# Replacing side chains in an antibody Fv against a HicA family toxin

The target is a bacterial HicA family toxin from a type II toxin-antitoxin system: MLTPTQHTLDKLENLLKSAGYKVRYEKGNFKTGACLLQSSRMIVVNKFSNLESKVQAIAELIRQLEIDNEQLDDKQLAFLQQIRKTELQL

The starting antibody Fv is: VH: QVQLVQSGAEVKKPGASVKVSCKASGYNFRRSYIHWVRQAPGQGLEWMGWINIYDGSTNYAQKVQGRVTMTADTSTSTAYMDLRSLRSDDTAVYYCARIRTPTSDTVWGQGTTVTVSS VL: DIVMTQTPLSLSVTPGQPASISCKSSQSLPPIIGILGFYWYLQKPGQPPQLLIYEGSKRASGVPDRFSGSGSGTDFTLKISRVEAEDVGIYYCMQKLKQTTTFGQGTKVEIK

Backbone model:
């Protein structure tokens, strides 16, 4: 289980950045999601979401993404494995 | 200079097993996936599965599920594909491939011919 | 499993003329976080496959701009604007959805 702390959110964000995704925080009435703009890999986070919601939404996106292991360091690979283990299968 | 070098050709009888090796060099093998793809004579490519070298997890194509085991030895940077209970329709060239996704950087081994005949 | 069906299975082209290869999937292939898991490979005679197109439309490194990929959903197309002798081989589409991978049956391209 991922603990919904700022440290966890920072780790999630850094993992996405290392994997070639950009993360932006925007105000609005929308769900956190991905946006393909001119082939850029953009994740847009709802700035008004609470910390738990941000952590859960980003973790779920990471579980869906194609992540190139070779772009991550060992700590990030271990964290990715933890993120995937906390996903209960449907 | 990324390179995948596979073991030599094999001739087997039905019911036997074959283990093909794939030695990697020129990159961090431990952080990669290795895919196995085969091609029967005159036929198209058939994906068999992948192994995540980092954690040893695997995903096998349904057609070979239960007959295939994919492993790796990080100390020798070598991936292995073991196919059991061979049948004549397992005759094919077997490729290993370092397929990076979503990036476009791919490298394929030279192929290993496995012939299954009585 | 997702079935990938290519047409035509064989194509004979006069040098310098265009070629077009279709690939249809048995299920829609939605982009995952903006990334389409659809690829084109070329297998030249006697060689392993080589990547041509990734993410449906992006050319791999070293691939000439006469190759272009397009499509979405279930319908995908590879176009060669001017076929050259070095383009001879078998072209495969490939999908990757939910960690599984499926190739099309291949399209053999020959020079007339």
């Amino acid at each position: 289980m991922l603990t919904p702390t700022q440290h966890t959110l920072d780790k999630l964000e850094n993992l996405l950045k290392s994997a070639g995704y950009k993360v932006r925080y925007e105000k609005g009435n929308f769900k956190t999601g991905a946006c393909l703009l001119q082939s850029s890999r953009m994740i847009v986070v709802n700035k008004f979401s609470n910390l738990e919601s941000k952590v859960q939404a980003i973790a779920e996106l990471i579980r869906q993404l194609e992540i190139d292991n070779e772009q991550l360091d060992d700590k990030q690979l271990a964290f990715l494995q933890q993120i995937r283990k906390t996903e209960l299968q449907l | 200079q990324v390179q995948l070098v596979q073991s030599g050709a094999e001739v087997k009888k039905p019911g036997a097993s074959v283990k093909v090796s794939c030695k990697a060099s020129g990159y961090n093998f431990r952080r990669s996936y290795i895919h196995w793809v085969r091609q029967a004579p005159g036929q198209g490519l058939e994906w068999m599965g992948w192994i995540n070298i980092y954690d040893g997890s695997t995903n096998y194509a349904q057609k070979v599920q239960g007959r295939v085991t994919m492993t790796a030895d990080t100390s020798t940077s070598t991936a292995y594909m073991d196919l059991r209970s061979l049948r004549s329709d397992d005759t094919a060239v077997y490729y290993c491939a370092r397929i990076r996704t979503p990036t476009s950087d791919t490298v394929w081994g030279q192929g290993t011919t496995v012939t299954v005949s009585s | 499993d997702i079935v990938m069906t290519q047409t035509p299975l064989s194509l004979s082209v006069t040098p310098g003329q265009p070629a077009s290869i279709s690939c249809k999937s048995s299920q829609s292939l939605p982009p995952i976080i903006g990334i389409l898991g659809f690829y084109w490979y070329l297998q030249k005679p006697g060689q392993p496959p080589q990547l041509l197109i990734y993410e449906g439309s992006k050319r791999a490194s070293g691939v000439p701009d006469r190759f272009s990929g397009s499509g979405s959903g279930t319908d995908f197309t590879l176009k060669i604007s001017r076929v050259e002798a070095e383009d001879v081989g078998i072209y495969y589409c490939m999908q990757k959805l939910k960690q599984t991978t499926t190739f099309g049956q291949g399209t053999k391209v020959e020079i007339k």

Numbering runs sequentially along each chain. Antibody residues are marked VH or VL, and unmarked residues belong to the target. All effects on binding described here come from structures predicted by a model, not from experiments.

The site centres on an acidic stretch containing Glu66, Asp68, Glu70 and Asp74, met mostly by VH, with Leu77 on a helix alongside. VL faces Arg41 and a largely nonpolar patch that includes Tyr21, Ala34 and Leu65. Each mutant is built on and compared with the baseline, the best design so far.

## VH Tyr27→Lys + VH Pro102→Tyr + VL Ile35→Met + VL Lys96→Asn

In the starting design, VH Tyr27 rests against Glu70, VH Pro102 against Arg41 and Glu66, and VL Ile35 against Tyr21 and Arg41. VL Lys96 forms a salt bridge with Glu66.

The mutant ranks lower. Its placement on the target is uncertain, so contacts cannot explain the drop.

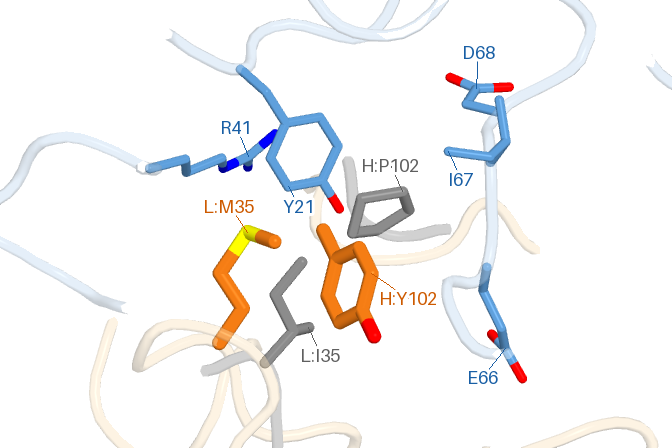
VH Pro102→Tyr and VL Ile35→Met near Tyr21, Arg41 and Glu66, with old side chains gray, new ones orange and target residues blue. Here and below, any dashes link polar atoms that lie close in one sampled model; the text follows the consensus of the predictions, so the two can differ.

## VH Arg98→Tyr + VH Thr101→Asn + VL Gly34→Lys + VL Ile35→Gln

VH Arg98 pairs with Glu70, and VH Thr101 hydrogen-bonds to Glu66. VL Gly34 has no steady partner, while VL Ile35 touches Tyr21 and Arg41.

The predicted effect is neutral, and the baseline stays. VH Tyr98 hydrogen-bonds to Glu70 and lies against it, perhaps compensating for the lost salt bridge. VH Asn101 touches Glu66, and the new VL side chains only graze the target.

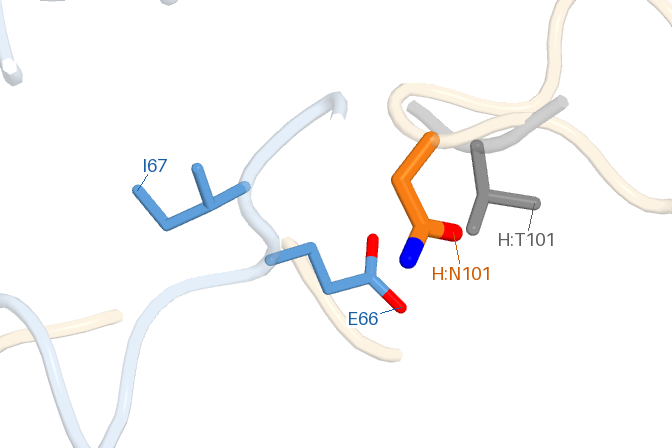
VH Thr101→Asn beside Glu66 and Ile67.

## VH Tyr54→Phe + VH Thr101→Pro + VL Ile32→Val + VL Lys96→Leu

VH Tyr54 lies on Leu77 and VL Ile32 on Gln64. VH Thr101 and VL Lys96 both make polar contacts with Glu66.

Computed binding goes down, and no reliable pose emerges. Removing both polar partners of Glu66 may be costly in this setting, but the replacements cannot be judged separately.

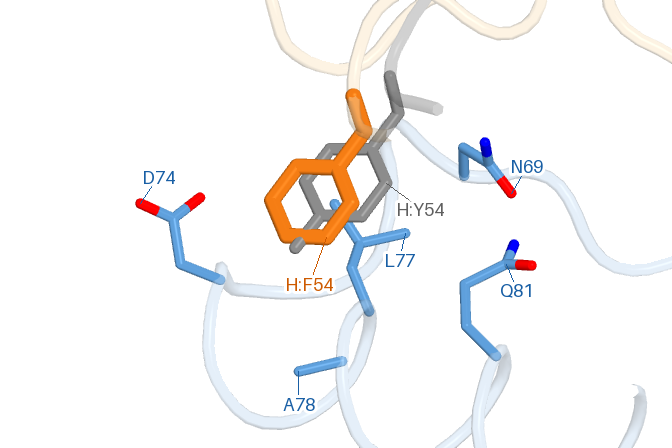
VH Tyr54→Phe near Asn69, Leu77 and Gln81.

## VH Tyr54→Phe

Here the only change is removal of the hydroxyl from the ring that meets Leu77.

This mutant ranks higher and becomes the baseline. VH Phe54 contacts Asp74, Leu77 and Ala78, and neighbouring VH Asp55 reaches Gln81. The less polar ring probably settles more easily against the helix's leucine and alanine.

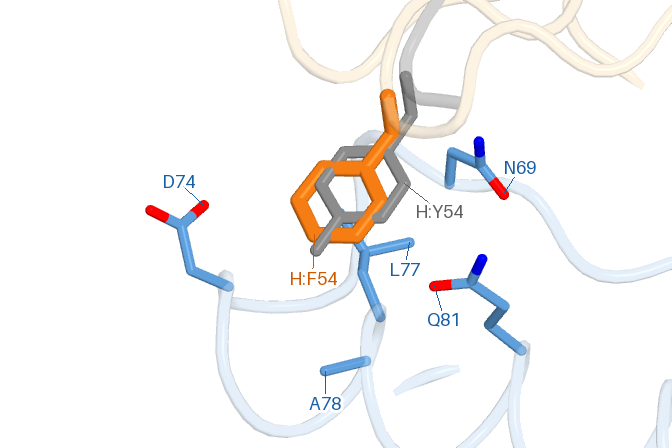
VH Tyr54→Phe beside Asp74, Leu77 and Ala78.

## VH Pro102→Phe + VH Thr103→Tyr + VL Pro31→Glu + VL Lys96→Ile

VH Pro102 touches Glu66, which also pairs with VL Lys96. VH Thr103 hydrogen-bonds to Asp68, and VL Pro31 brushes Gln38.

The result is a much poorer predicted binder, with no dependable pose. Two large rings may crowd CDR-H3, and losing the prolines could loosen both loops.

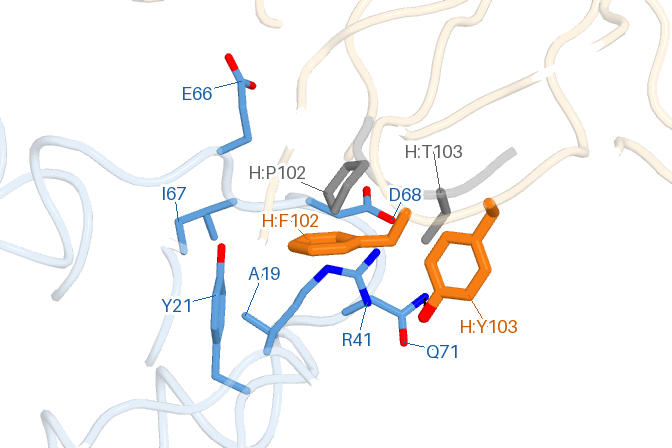
VH Pro102→Phe and VH Thr103→Tyr near Arg41, Glu66 and Asp68.

## VH Tyr33→Glu + VH Phe54→Trp + VH Arg98→Lys + VH Thr103→Lys

VH Tyr33 touches Asn69 and hydrogen-bonds to Arg84, while VH Phe54 covers the helix around Leu77. VH Arg98 and VH Thr103 engage Glu70 and Asp68, respectively.

The predicted effect is strongly negative. The model cannot place this mutant confidently, possibly because so many contacts around the acidic stretch change together.

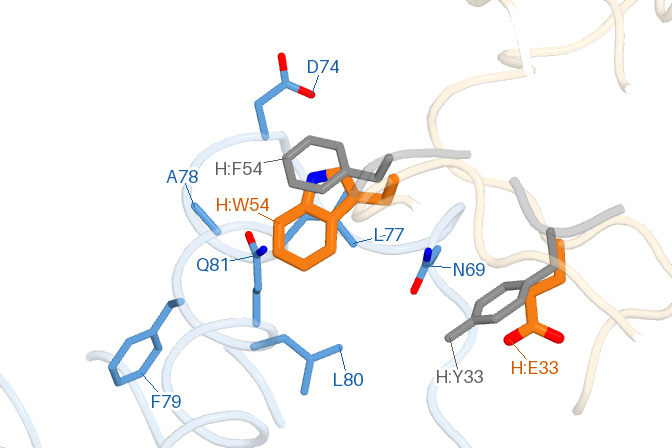
VH Phe54→Trp and VH Tyr33→Glu, overlaid on the baseline pose, near Asn69, Leu77 and Gln81.

## VH Ser32→Val

The small, polar VH Ser32 sits against Glu70.

Valine is predicted to be deleterious. It still touches Glu70, and VH Arg100 gains a salt bridge there, but VH Tyr27 loses Glu70 and VH Phe54 loses Asp74. A branched, nonpolar group seems to suit this charged neighbourhood less well.

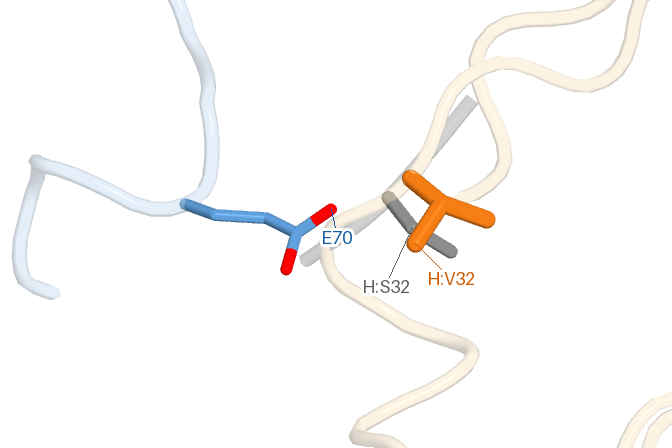
VH Ser32→Val next to Glu70.

## VH Thr101→Pro + VH Pro102→His + VL Ile32→Val + VL Ile35→Val

VH Thr101 hydrogen-bonds to Glu66, which VH Pro102 also touches. VL Ile32 meets Leu65, and VL Ile35 meets Tyr21 and Arg41.

Computed binding goes up, and all four replacements enter the baseline. VH Pro101 lies across Glu66 and Asp68, while VH His102 touches Arg41 and hydrogen-bonds to the Glu66 backbone. VL Val32 meets Gln64, and VL Val35 keeps its predecessor's partners. The backbone bond, which proline cannot donate, may contribute, though it is not tested alone.

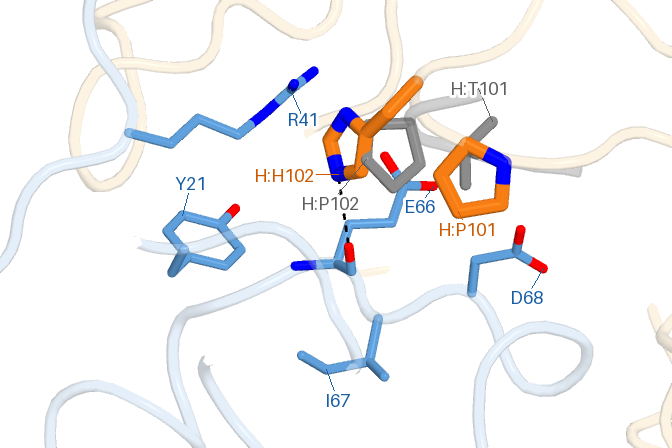
VH Thr101→Pro and VH Pro102→His beside Arg41, Glu66 and Asp68.

## VH Arg31→Asn + VH Asp55→Ala + VH His102→Trp + VL Glu55→Trp

VH Arg31 pairs with Asp74, bonds to the Leu72 backbone and touches Asp73 and Leu77. VH Asp55 grazes Gln81. VH His102 spans Arg41 and Glu66, and VL Glu55 forms a salt bridge with Arg41.

This mutant ranks far lower. VH Trp102 keeps the Glu66 backbone bond and VH Ala55 touches Gln81, but VH Asn31 loses Leu72 and offers Asp74 only a hydrogen bond. VL Trp55 scarcely reaches Arg41, and leaving that arginine without its countercharge is one plausible cost.

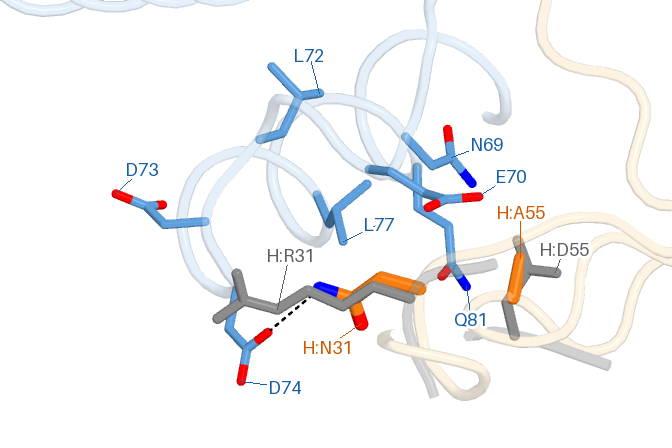
VH Arg31→Asn and VH Asp55→Ala near Leu72, Asp74, Leu77 and Gln81.

## VH Arg31→Ile + VH Pro101→Tyr + VL Val32→Leu + VL Glu55→Gln

VH Arg31 bonds to Leu72 and Asp74, VH Pro101 covers Glu66 and Asp68, VL Val32 touches Gln64, and VL Glu55 pairs with Arg41.

Computed binding goes down sharply. The pose is unresolved, but the new side chains can form neither salt bridge, which may account for part of the loss.

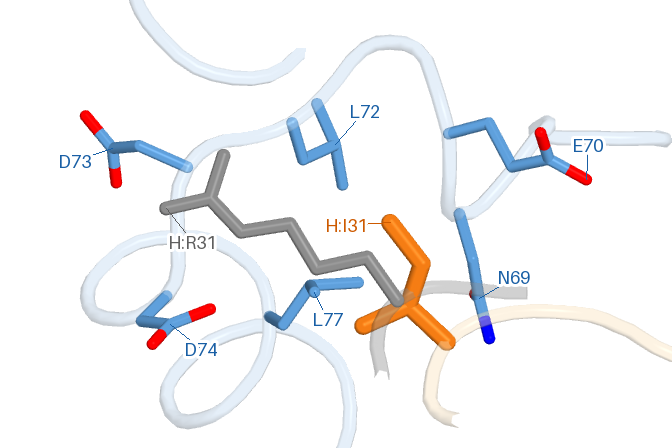
VH Arg31→Ile beside Leu72, Asp74 and Leu77.

## VH Ser32→Val + VH Tyr33→Leu + VH Asp55→Ser + VL Ile33→Met

VH Ser32 contacts Glu70, VH Tyr33 contacts Asn69, and VH Asp55 skims Gln81. VL Ile33 nestles among Tyr21, Ala34, Ile43, Leu61 and Leu65.

The combination is predicted to be highly deleterious and yields no trustworthy pose. VH Val32, already unfavorable alone, probably contributes.

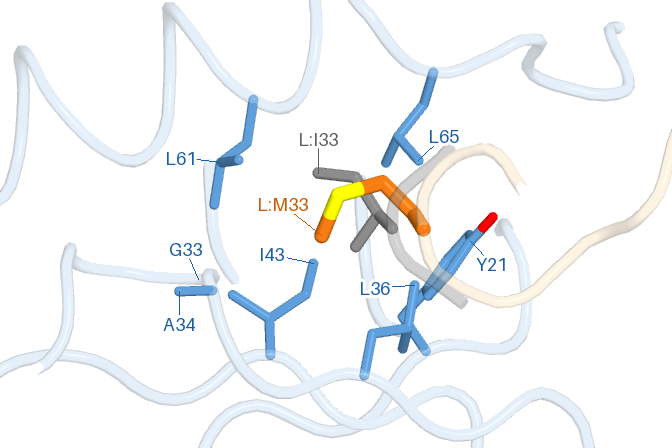
VL Ile33→Met among Tyr21, Ala34, Ile43, Leu61 and Leu65.

## VL Lys98→Arg

VL Lys98, in CDR-L3, makes no steady contact with the target.

The mutant ranks about level and is not kept. Arginine finds no lasting partner either, which likely explains the indifference.

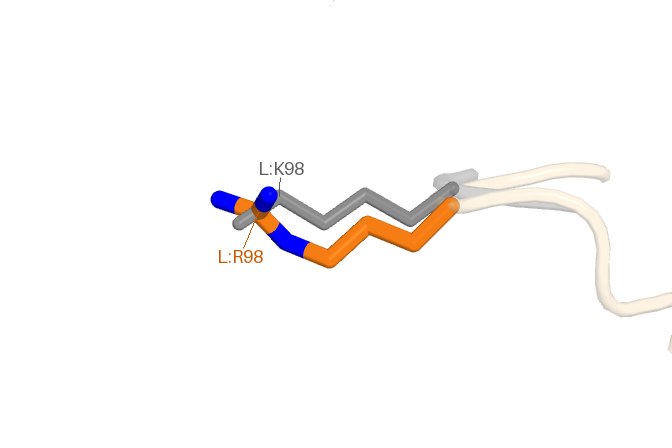
VL Lys98→Arg, with no target residue close enough to draw.

## VH Arg31→Lys

This replacement keeps the positive charge at a position that bonds to Asp74 and the Leu72 backbone.

Computed binding is essentially unchanged, and the baseline stays. VH Lys31 loses the Asp74 salt bridge but retains Leu72 and Leu77, touches Glu70 and bonds to Asn69 through its own backbone. Gains and losses appear to cancel.

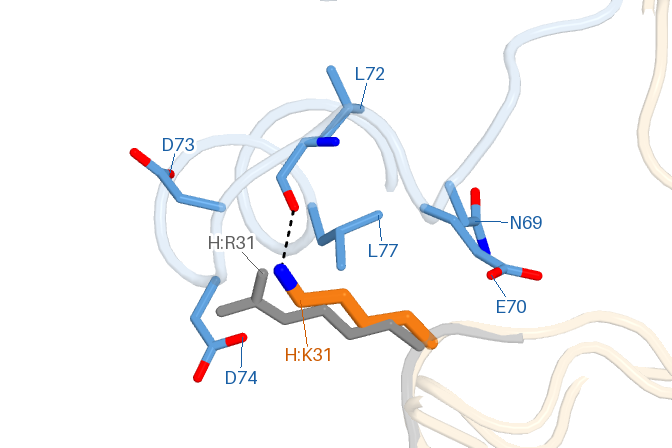
VH Arg31→Lys near Asn69, Leu72 and Asp74.

## VL Val32→Ile

VL Val32, which touches Gln64, returns to the starting isoleucine.

The reversal is predicted to be neutral, so valine remains. Isoleucine reaches Leu65 as well as Gln64 without evident benefit. This suggests that the earlier gain came mainly from the replacements that accompanied VL Val32.

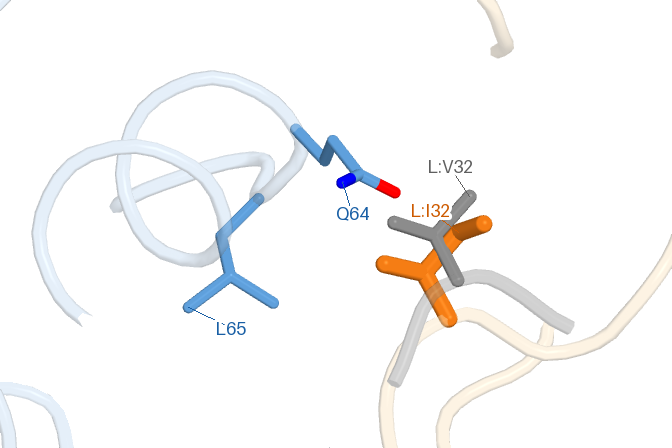
VL Val32→Ile beside Gln64 and Leu65.

## VH Asn52→Tyr + VH Pro101→His + VL Val35→Trp + VL Glu55→Gln

VH Asn52 hydrogen-bonds to Asn69, and VH Pro101 rests on Glu66 and Asp68. VL Val35 touches Tyr21 and Arg41, the salt-bridge partner of VL Glu55.

This is a far poorer predicted binder, with no settled pose. Three bulkier rings may not fit, and Arg41 again loses its acidic partner.

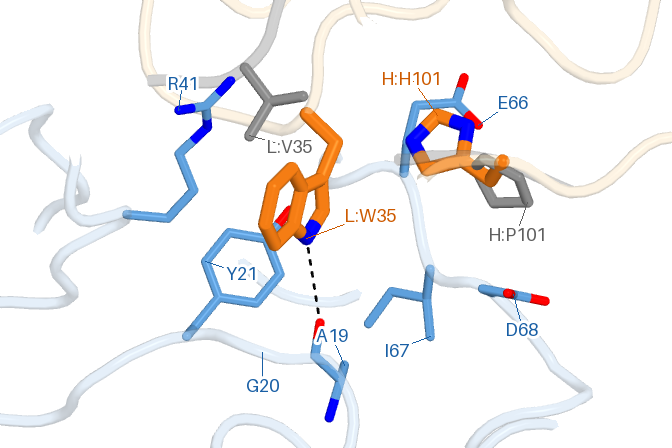
VL Val35→Trp and VH Pro101→His near Tyr21, Arg41, Glu66 and Asp68.

## VH Arg31→Lys + VL Lys96→Leu + VL Lys98→Arg + VL Thr100→Leu

VH Arg31 bonds to Leu72 and Asp74, and VL Lys96 pairs with Glu66. Neither VL Lys98 nor VL Thr100 has a steady contact.

The predicted effect is positive, making this the new baseline. VL Leu96 lies against Glu66 without a salt bridge, while VL Arg98 bonds to Glu66 through its own backbone and touches Arg84 despite their like charges. VH Lys31 behaves as it does alone, and VL Leu100 has no steady partner. Elsewhere, VH His102 gains a hydrogen bond to Tyr21, and VL Val32 moves onto Ala34 and Cys35.

Since VH Lys31 and VL Arg98 are each neutral alone, the gain probably needs one or both leucines, or the combination.

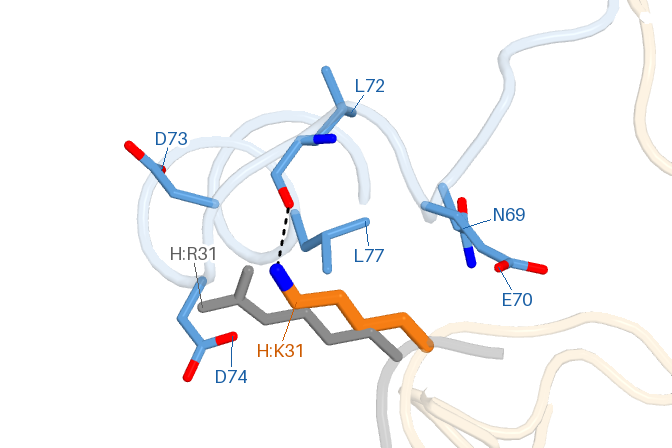
VH Arg31→Lys beside Asn69, Glu70, Leu72 and Leu77.

## VH Asn52→Arg + VH Arg98→Met + VH Arg100→Gln + VH Pro101→Val

VH Asn52 bonds to Asn69. VH Arg98 and VH Arg100 form salt bridges with Glu70 and Asp68, respectively, and VH Pro101 covers Glu66 and Asp68.

The mutant ranks much lower and cannot be positioned reliably. Stripping two positive charges from CDR-H3 likely spoils its match to the acidic stretch.

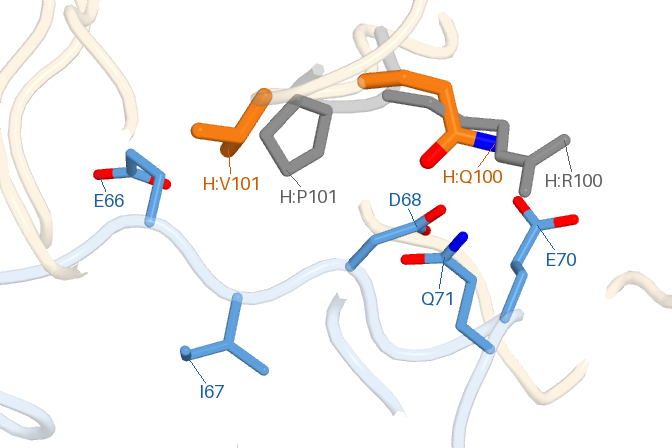
VH Pro101→Val and VH Arg100→Gln, overlaid on the baseline pose, near Glu66, Asp68 and Glu70.

## VH Arg30→Lys + VH Ser32→Lys + VH Arg100→Asn + VL Val32→Thr

VH Arg30 pairs with Asp74 and VH Arg100 with Asp68. VH Ser32 touches Glu70, and VL Val32 lies along Ala34, Cys35 and Leu36.

Computed binding goes down steeply, and the baseline stands. Without a credible pose, the lost Asp68 salt bridge and crowding by VH Lys32 remain only possible causes.

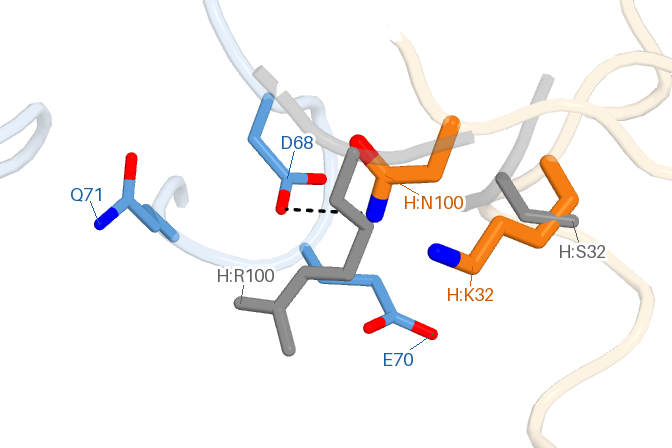
VH Arg100→Asn and VH Ser32→Lys near Asp68, Glu70 and Gln71.

## The final design

The best design overall is: VH: QVQLVQSGAEVKKPGASVKVSCKASGYNFRKSYIHWVRQAPGQGLEWMGWINIFDGSTNYAQKVQGRVTMTADTSTSTAYMDLRSLRSDDTAVYYCARIRPHTSDTVWGQGTTVTVSS VL: DIVMTQTPLSLSVTPGQPASISCKSSQSLPPVIGVLGFYWYLQKPGQPPQLLIYEGSKRASGVPDRFSGSGSGTDFTLKISRVEAEDVGIYYCMQLLRQLTTFGQGTKVEIK

It carries VH Arg31→Lys + VH Tyr54→Phe + VH Thr101→Pro + VH Pro102→His + VL Ile32→Val + VL Ile35→Val + VL Lys96→Leu + VL Lys98→Arg + VL Thr100→Leu. It ranks far higher than the start, with moderate confidence in its predicted interface.

It also contains every replacement from the third mutant, which ranks below the start. A replacement's predicted value can therefore depend on the residues around it.

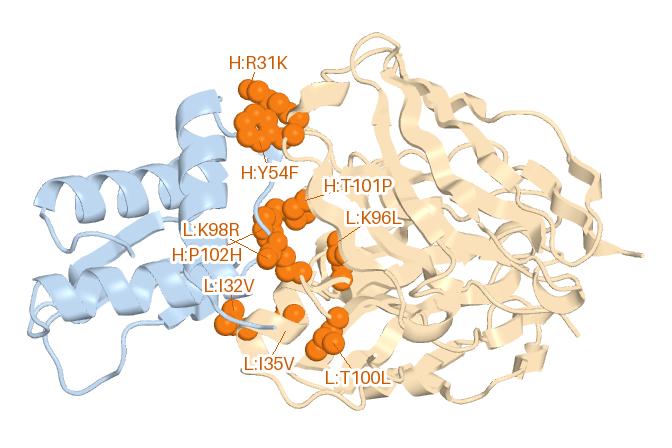
The final complex, with the target pale blue, the antibody pale orange and side chains that differ from the start as orange spheres.

## What this target wants from a binder

The predictions favor positive charges facing the acidic stretch: VH Arg100 at Asp68, VH Arg98 at Glu70 and VH Arg30 at Asp74. Not every salt bridge is needed. VH position 31 accepts lysine or arginine, VH Tyr98 is tolerated in one combination, and Glu66 can be held by packing and backbone hydrogen bonds involving VH Pro101, VH His102, VL Leu96 and VL Arg98.

On the flanks, they favor nonpolar side chains: phenylalanine at VH 54 against Leu77, the only gain traced to a single replacement, and aliphatic residues at VL 32, 33 and 35 against the Ala34–Leu36 strand and Leu65. The best design also keeps VH Asn52 and VH Tyr33 on Asn69, and VL Glu55 opposite Arg41.

The clearest thing to avoid is valine in place of VH Ser32. Mutants also rank lower whenever they replace VH Tyr33, VH Asn52, VH Arg100, VH Thr103 or VL Glu55, or put a ring larger than histidine at VH 102. Those replacements appear only in combinations, so their individual costs remain uncertain.